Fitting a nanobody to the helical face of a nucleotidyltransferase

A protein surface that mixes oily and charged side chains poses a double problem. A binder has to shield the hydrophobic groups from water while leaving the neighboring charges either solvated or suitably paired. Here that surface belongs to a nucleotidyltransferase from unclassified Eubacteriales, possibly one domain of the full protein, and the binder is a nanobody. All structures and binding changes described here are computer predictions, not laboratory measurements.

Target: MNSTIILNTIKKYRNNFIEYGISKIGLFGSYINDSNNEESDIDILIKFEEGKKNFDNYISIKFLLEDIFNKKVDLVDEDCIREELKYSILGSVMYV

Starting nanobody: QVQLVESGGGLVQAGGSLRLSCAASGRTFNIVFTGWFRQAPGKEREIVGAINWKVGSIYYADSVRGRVTISRDYAQNTVYLQMNSLKPEDTAVYYCAAGALIYDYEEGRPVLKRYWGQGTQVTVSS

Predicted structure:
Amino acid sequence: MNSTIILNTIKKYRNNFIEYGISKIGLFGSYINDSNNEESDIDILIKFEEGKKNFDNYISIKFLLEDIFNKKVDLVDEDCIREELKYSILGSVMYV
Amino acid sequence: QVQLVESGGGLVQAGGSLRLSCAASGRTFNIVFTGWFRQAPGKEREIVGAINWKVGSIYYADSVRGRVTISRDYAQNTVYLQMNSLKPEDTAVYYCAAGALIYDYEEGRPVLKRYWGQGTQVTVSS
């Protein structure tokens, strides 16, 4: 599984993520940097629409993505990125 | 299309333990996750924890972390909530819920639908 397959799959499910209040969704981390292996978690960045951030939506998206890819997903909220990592992550993310 | 039946609730003294069961039937192959929720009188329903069926990832709410365990019996399509060190504050109706992918013909795509059990009362006396 490579970054192209992951991104195209996320694009297919875009309307499902919009339903949970997601305004942006993208791939970062090892799958973008070509440093992934069979044990790599999929690193996904999201942004919620104002007023749509809640835990029920977060867990629904996380578990939906894990079901789709049959792999653990590290789901990161763009608004919660540590300041030290912000430019690295946002500079490398490939949004759908 | 998915039916959930909770069991195992009841009255228990503070410090005690209970094991709740949630048996799923119907189109269970569509289930993505099962979760436990609770609602105390006069309060909003809150998540207790949830398990992803495919990957096995488990989440626990901070209010119960360290005191509860979620496990699954794959053969019986049953999810368990083991609760230990129970407190009067844990008194609530506990609901089992599942998220399942169902094709929505109006939307022309799969949607994640939520299904709920009828709930089981847990009462913790002091």

Numbering is sequential along each chain, with no antibody scheme. On the target, exposed Tyr20, Phe55, Ile59, Phe63 and Leu64 lie among acidic Glu19, Asp56, Glu66 and Asp67. The nanobody's CDR1 and CDR2 loops gather around target Phe63, while CDR3 reaches toward target Asn16 and Tyr20. Each variant carries substitutions in the nanobody and is compared with the reference, the best design so far.

Phe33Leu + Ala50Lys + Val55Asp is predicted to weaken binding greatly. In the reference, CDR1 Phe33 rests on target Phe63, CDR2 Ala50 grazes the same ring, and CDR2 Val55 lies against target Glu66 and Asn70 through Lys72. The variant cannot be placed reliably. A charge beside the ring or an acid near Glu66 could be costly, but the effects cannot be separated.

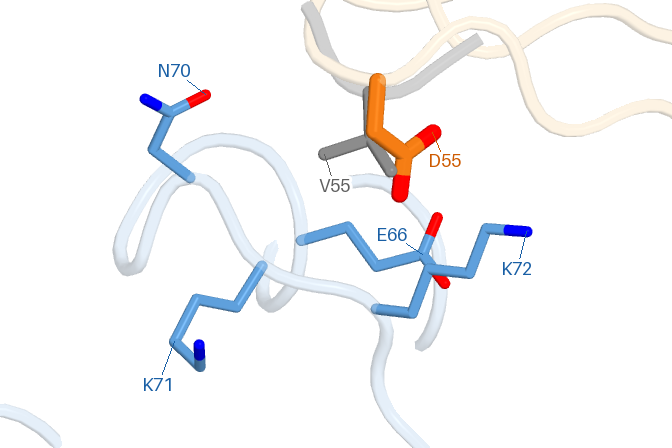
Val55Asp laid onto the earlier design's pose near target Glu66, Asn70, Lys71 and Lys72, with the old side chain gray, the new one orange and target residues blue. Only one of the repeated predictions is pictured each time, with dashes for its possible hydrogen bonds; the discussion ignores those that don't recur across predictions.

With Asn52Tyr + Lys54Arg + Val55Ile, all in CDR2, predicted binding is much weaker. The reference's Asn52 hydrogen-bonds to the backbone of target Phe63, and its Lys54 forms a salt bridge with target Asp67. Every replacement is larger, so crowding is plausible, though no dependable structure emerges to show it.

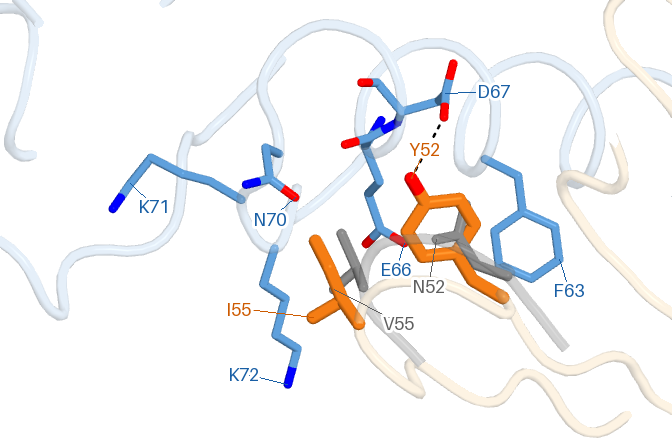
Asn52Tyr and Val55Ile near target Phe63, Glu66 and Asp67.

Phe33Gly is a poorer predicted binder. Without its ring, position 33 hardly reaches target Phe63. Binder Val32 also loses Phe63, and binder Leu112 loses target Ser60, suggesting that the ring both covers the target and supports neighboring contacts.

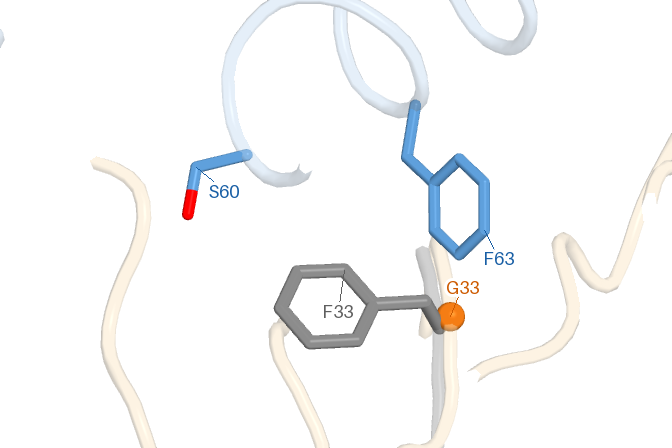
Phe33Gly near target Ser60 and Phe63.

Ser57Leu + Leu101Val + Pro110Leu is predicted to diminish binding sharply, and its placement is uncertain. Leucine cannot reproduce the hydrogen bond from CDR2 Ser57 to target Glu66. In CDR3, valine shortens a side chain that rests on target Leu64, and losing proline may loosen the loop near target Asn16. Any of these could contribute.

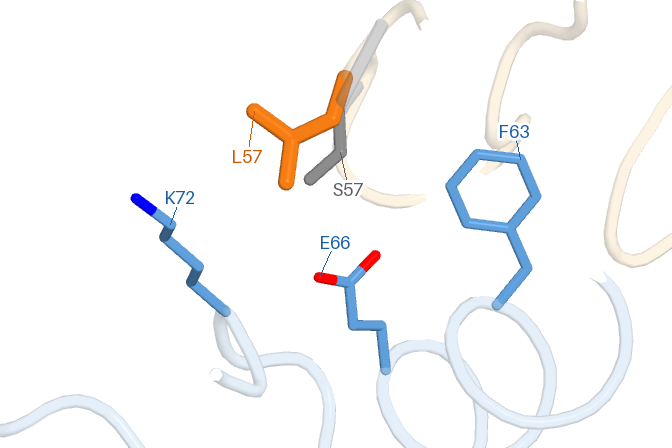
Ser57Leu near target Phe63, Glu66 and Lys72.

Leu112Phe, in CDR3, is predicted to boost binding greatly. Leucine lies against target Tyr20 and Ser60, with a backbone hydrogen bond to Tyr20. Phenylalanine keeps these, extends to target Leu64 and Asn16, and adds a backbone hydrogen bond to Asn16. Binder Arg114 shifts onto Tyr20 and gives up its salt bridge to target Asp56, which framework Phe37 now touches. The broad, flat ring probably fills the space between the helices better. This variant becomes the reference.

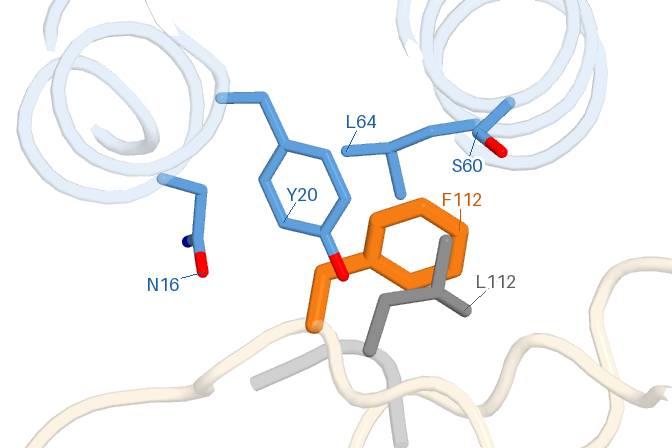
Leu112Phe among target Asn16, Tyr20, Ser60 and Leu64.

For Asn52Gln + Val55Thr + Pro110Asn, predicted binding is stronger. The longer Gln52 keeps the hydrogen bond to the target Phe63 backbone and also reaches target Glu66. Thr55 resembles valine in shape but offers Glu66 a hydroxyl, forming a new hydrogen bond. Asn110 retains the backbone bond to target Asn16, although contacts with target Tyr13 and Asn70 disappear. Better pairing of Glu66 may explain the gain, but no substitution is tested alone. All three carry forward.

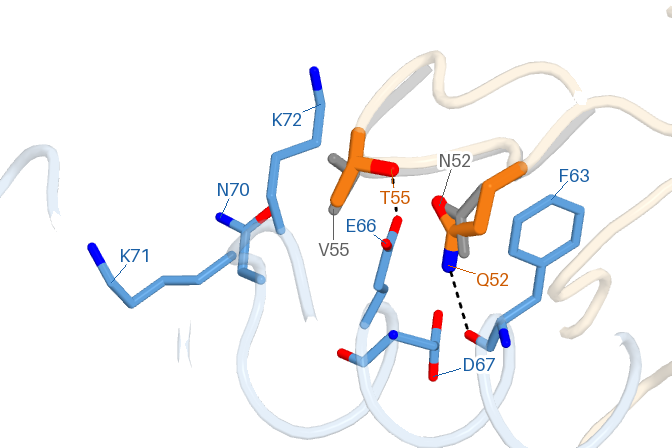
Val55Thr and Asn52Gln near target Phe63, Glu66 and Lys71.

Lys54Gly + Tyr59Lys + Leu101His is a far poorer predicted binder, with no trustworthy arrangement on the target. It removes the salt bridge to target Asp67, replaces the CDR2 ring covering target Phe55 and Ile59 with a charge, and makes the partner of target Leu64 more polar. Each is a plausible liability.

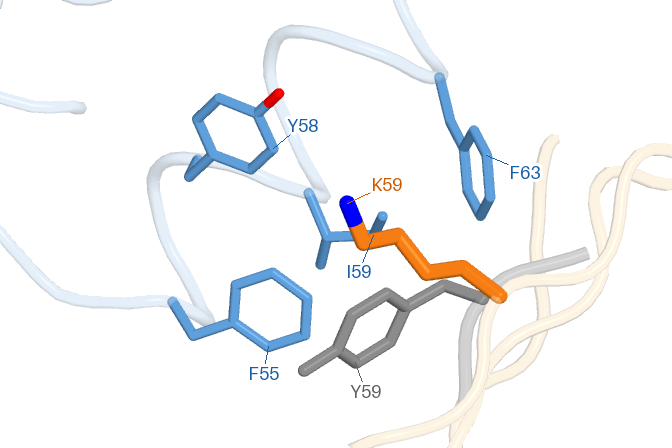
Tyr59Lys near target Phe55, Tyr58, Ile59 and Phe63.

Arg114Glu is predicted to weaken binding severely. In the reference, this CDR3 arginine leans on target Tyr20 and hydrogen-bonds to target Asn57, close to target Asp56. The variant finds no convincing position, and repulsion between glutamate and Asp56 is a likely reason.

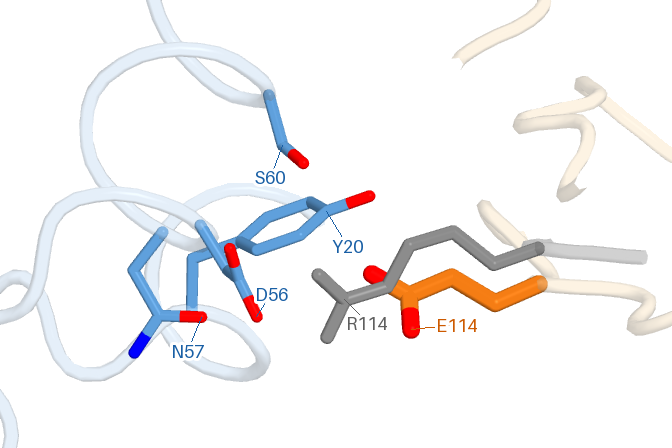
Arg114Glu near target Tyr20, Asp56, Asn57 and Ser60.

Predicted binding is much weaker with Phe112Trp. Tryptophan still touches target Tyr20 and Leu64, but loses target Ser60 and the backbone hydrogen bonds to Asn16 and Tyr20. Binder Arg114 also lets go of target Tyr20 and Asn57. The space seems to suit a ring of phenylalanine's size, with the larger indole displacing the loop.

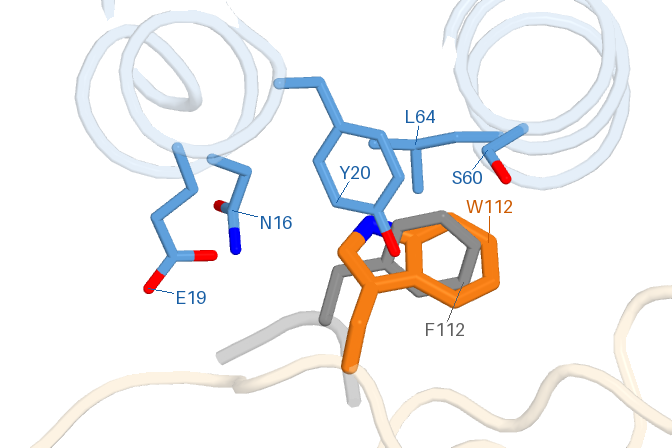
Phe112Trp among target Asn16, Glu19, Tyr20, Ser60 and Leu64.

Arg114Lys leaves predicted binding essentially unchanged. Lysine trades arginine's contacts with target Tyr20 and Asn57 for a salt bridge to target Asp56, while framework Ile47 leaves target Phe55 and binder Phe112 loses its bond to Asn16. Together with the glutamate result, this suggests that positive charge matters more than the exact partners. The reference keeps arginine.

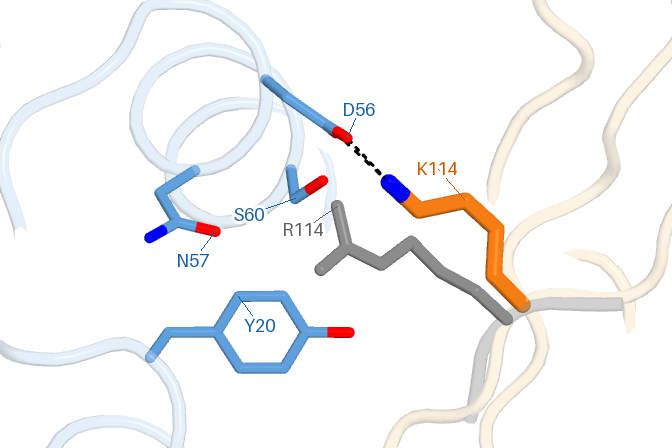
Arg114Lys near target Tyr20, Asp56, Asn57 and Ser60.

Phe33Gln + Val111Gln + Phe112Ile is predicted to diminish binding substantially. Gln33 keeps target Phe63 but loses Ser60, and position 111 remains marginal, skimming target Asn16 and now Glu19. Ile112 only brushes target Tyr20 and Leu64, and binder Leu101 leaves Leu64 too. Arg114 regains its salt bridge to target Asp56, apparently too little to offset the thinner hydrophobic cover.

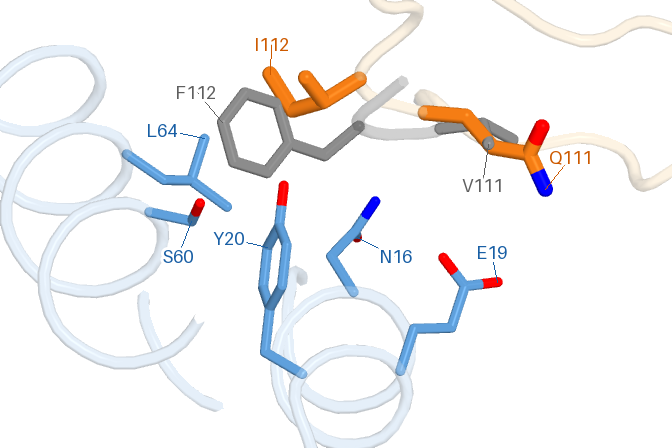
Phe112Ile and Val111Gln near target Asn16, Glu19, Tyr20 and Leu64.

Val32Leu + Gln52Met + Leu101Asp makes a much poorer predicted binder whose position stays unresolved. It enlarges a CDR1 residue resting on target Phe63 and Asp67, removes the amide from a residue bonded to the Phe63 backbone, and brings a charge toward target Leu64. Burying an unpaired charge is usually expensive, but its share here is unknown.

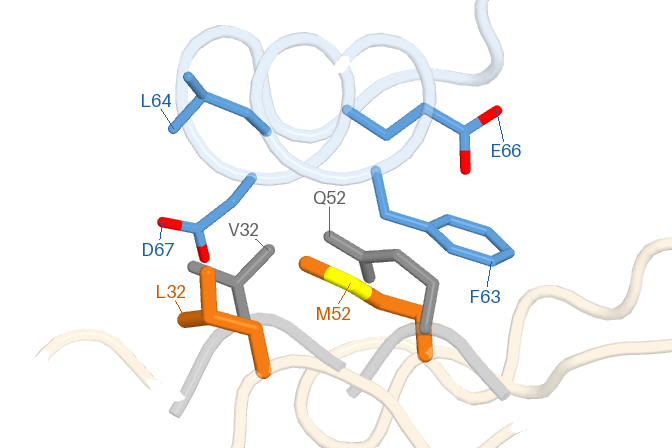
Gln52Met and Val32Leu near target Phe63, Leu64, Glu66 and Asp67.

With Ser57Tyr + Phe112Ile + Lys113Leu, predicted binding is far weaker and no reliable complex forms. A bulky ring replaces the small serine bonded to target Glu66, and the ring between target Tyr20 and Leu64 is lost again. Binder Lys113 has only a glancing contact with Tyr20 in the reference, so the other changes are more natural suspects.

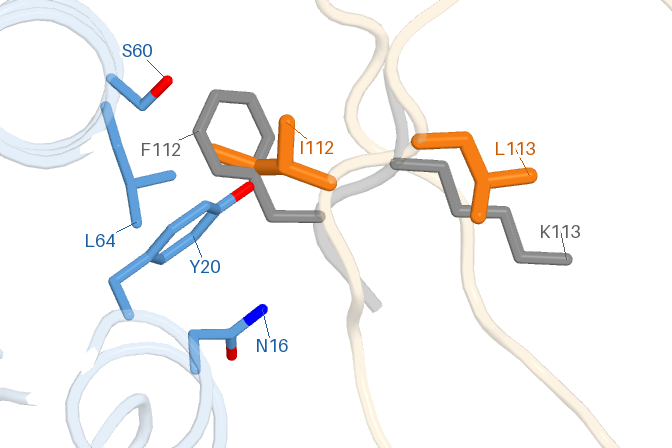
Phe112Ile and Lys113Leu near target Asn16, Tyr20, Ser60 and Leu64.

Phe33Ile + Thr55Asp + Tyr59Arg is predicted to weaken binding markedly, leaving the docking uncertain. The variant gives up the rings covering target Phe63, Phe55 and Ile59, and swaps the hydroxyl bonded to target Glu66 for a like charge. Poorer packing and repulsion are both possible.

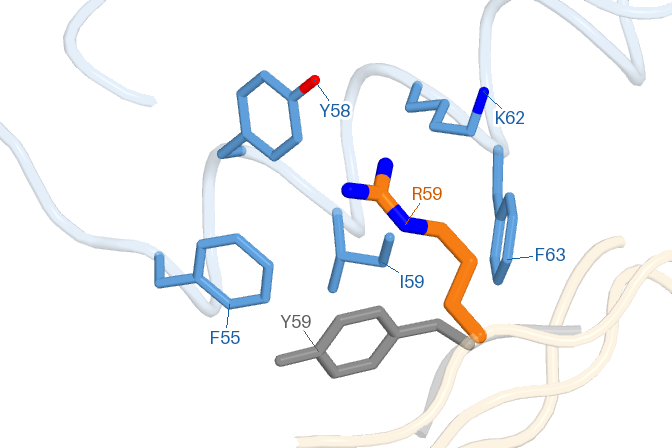
Tyr59Arg laid onto the earlier design's pose near target Phe55, Ile59, Lys62 and Phe63.

Trp53Arg + Ile58Leu + Gly99Asn is predicted to strengthen binding. None of these positions has a consistent target contact in the reference. In CDR2, Arg53 still has none and Leu58 just grazes target Phe63, but CDR3 Asn99 gains a hydrogen bond to target Tyr20. Binder Arg114 moves from Tyr20 back to its salt bridge with Asp56, and Phe112 loses its backbone bonds. The new polar pairings may outweigh these losses, though credit belongs to the set, which becomes the reference.

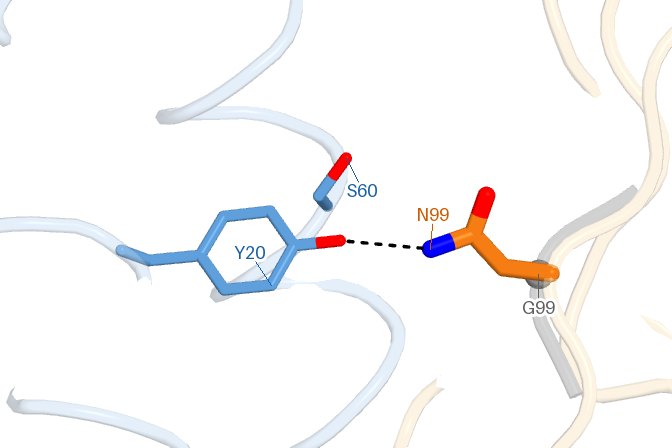
Gly99Asn near target Tyr20 and Ser60.

Phe33Leu + Arg109Pro + Asn110Lys is a poorer predicted binder. Leu33 still touches target Ser60 and Phe63, and Lys110 keeps the backbone bond to target Asn16. Pro109, in CDR3, loses arginine's contact with target Asn15 and salt bridge to Glu19. Binder Gln52 and Thr55 also disengage from target Glu66. These losses may account for the decline, even though Phe112 regains Asn16.

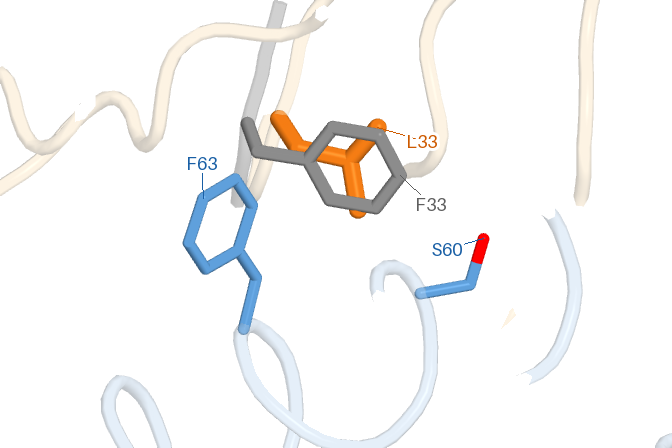
Phe33Leu near target Ser60 and Phe63.

Val32Ile + Leu101Phe + Asn110Ser is predicted to diminish binding greatly. Ile32 and Ser110 preserve their predecessors' contacts, and Phe101 adds target Tyr13 and Asn16 to Leu64. However, the hydrogen bonds from binder Asn99 to target Tyr20 and from Arg114 to target Ser60 vanish, as does Phe37's contact with target Asp56. The larger ring may disturb CDR3, but the contacts do not clearly explain so large a drop.

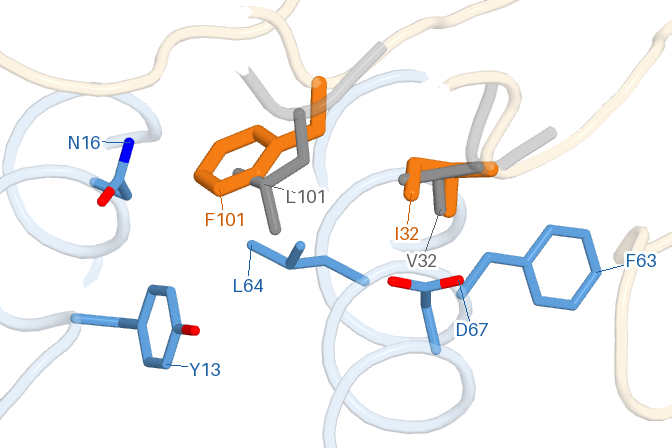
Leu101Phe and Val32Ile near target Tyr13, Asn16, Phe63, Leu64 and Asp67.

The best design overall is Asn52Gln + Trp53Arg + Val55Thr + Ile58Leu + Gly99Asn + Pro110Asn + Leu112Phe. Its interface is modelled with confidence, and its predicted binding is much stronger than that of the starting nanobody.

Final nanobody: QVQLVESGGGLVQAGGSLRLSCAASGRTFNIVFTGWFRQAPGKEREIVGAIQRKTGSLYYADSVRGRVTISRDYAQNTVYLQMNSLKPEDTAVYYCAANALIYDYEEGRNVFKRYWGQGTQVTVSS

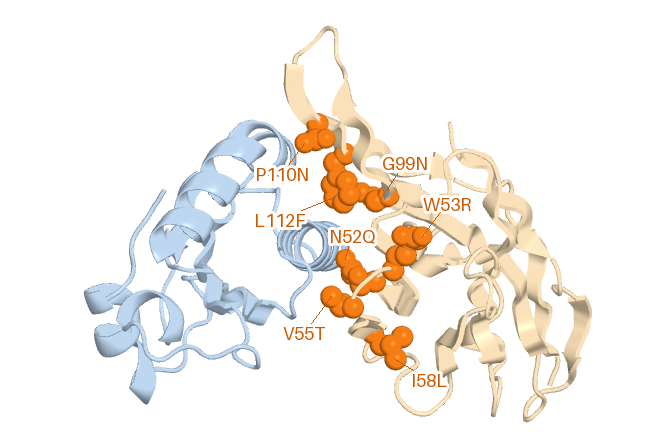
The whole final complex, with the target pale blue, the binder pale orange and side chains that differ from the start as orange spheres.

The predictions favor a closely fitted hydrophobic center with a polar rim. Single substitutions give the clearest guidance: phenylalanine at binder position 112 against target Tyr20, Ser60 and Leu64, a substantial side chain such as Phe33 over target Phe63, and arginine or lysine at 114 near target Asp56. They argue against tryptophan at 112, glycine at 33 and glutamate at 114.

The remaining preferences rest on grouped substitutions and are less certain. The favored binder keeps Val32 on target Phe63, Tyr59 on target Phe55 and Ile59, and Leu101 on target Leu64. Around these, it offers target Glu66 small hydroxyl side chains at 55 and 57, places amides at 52 and 99 for the Phe63 backbone and Tyr20, and pairs Lys54 and Arg109 with target Asp67 and Glu19. The predictions disfavor designs that crowd these CDR2 contacts, put charges on the hydrophobic patches or bring acids up to the target's own.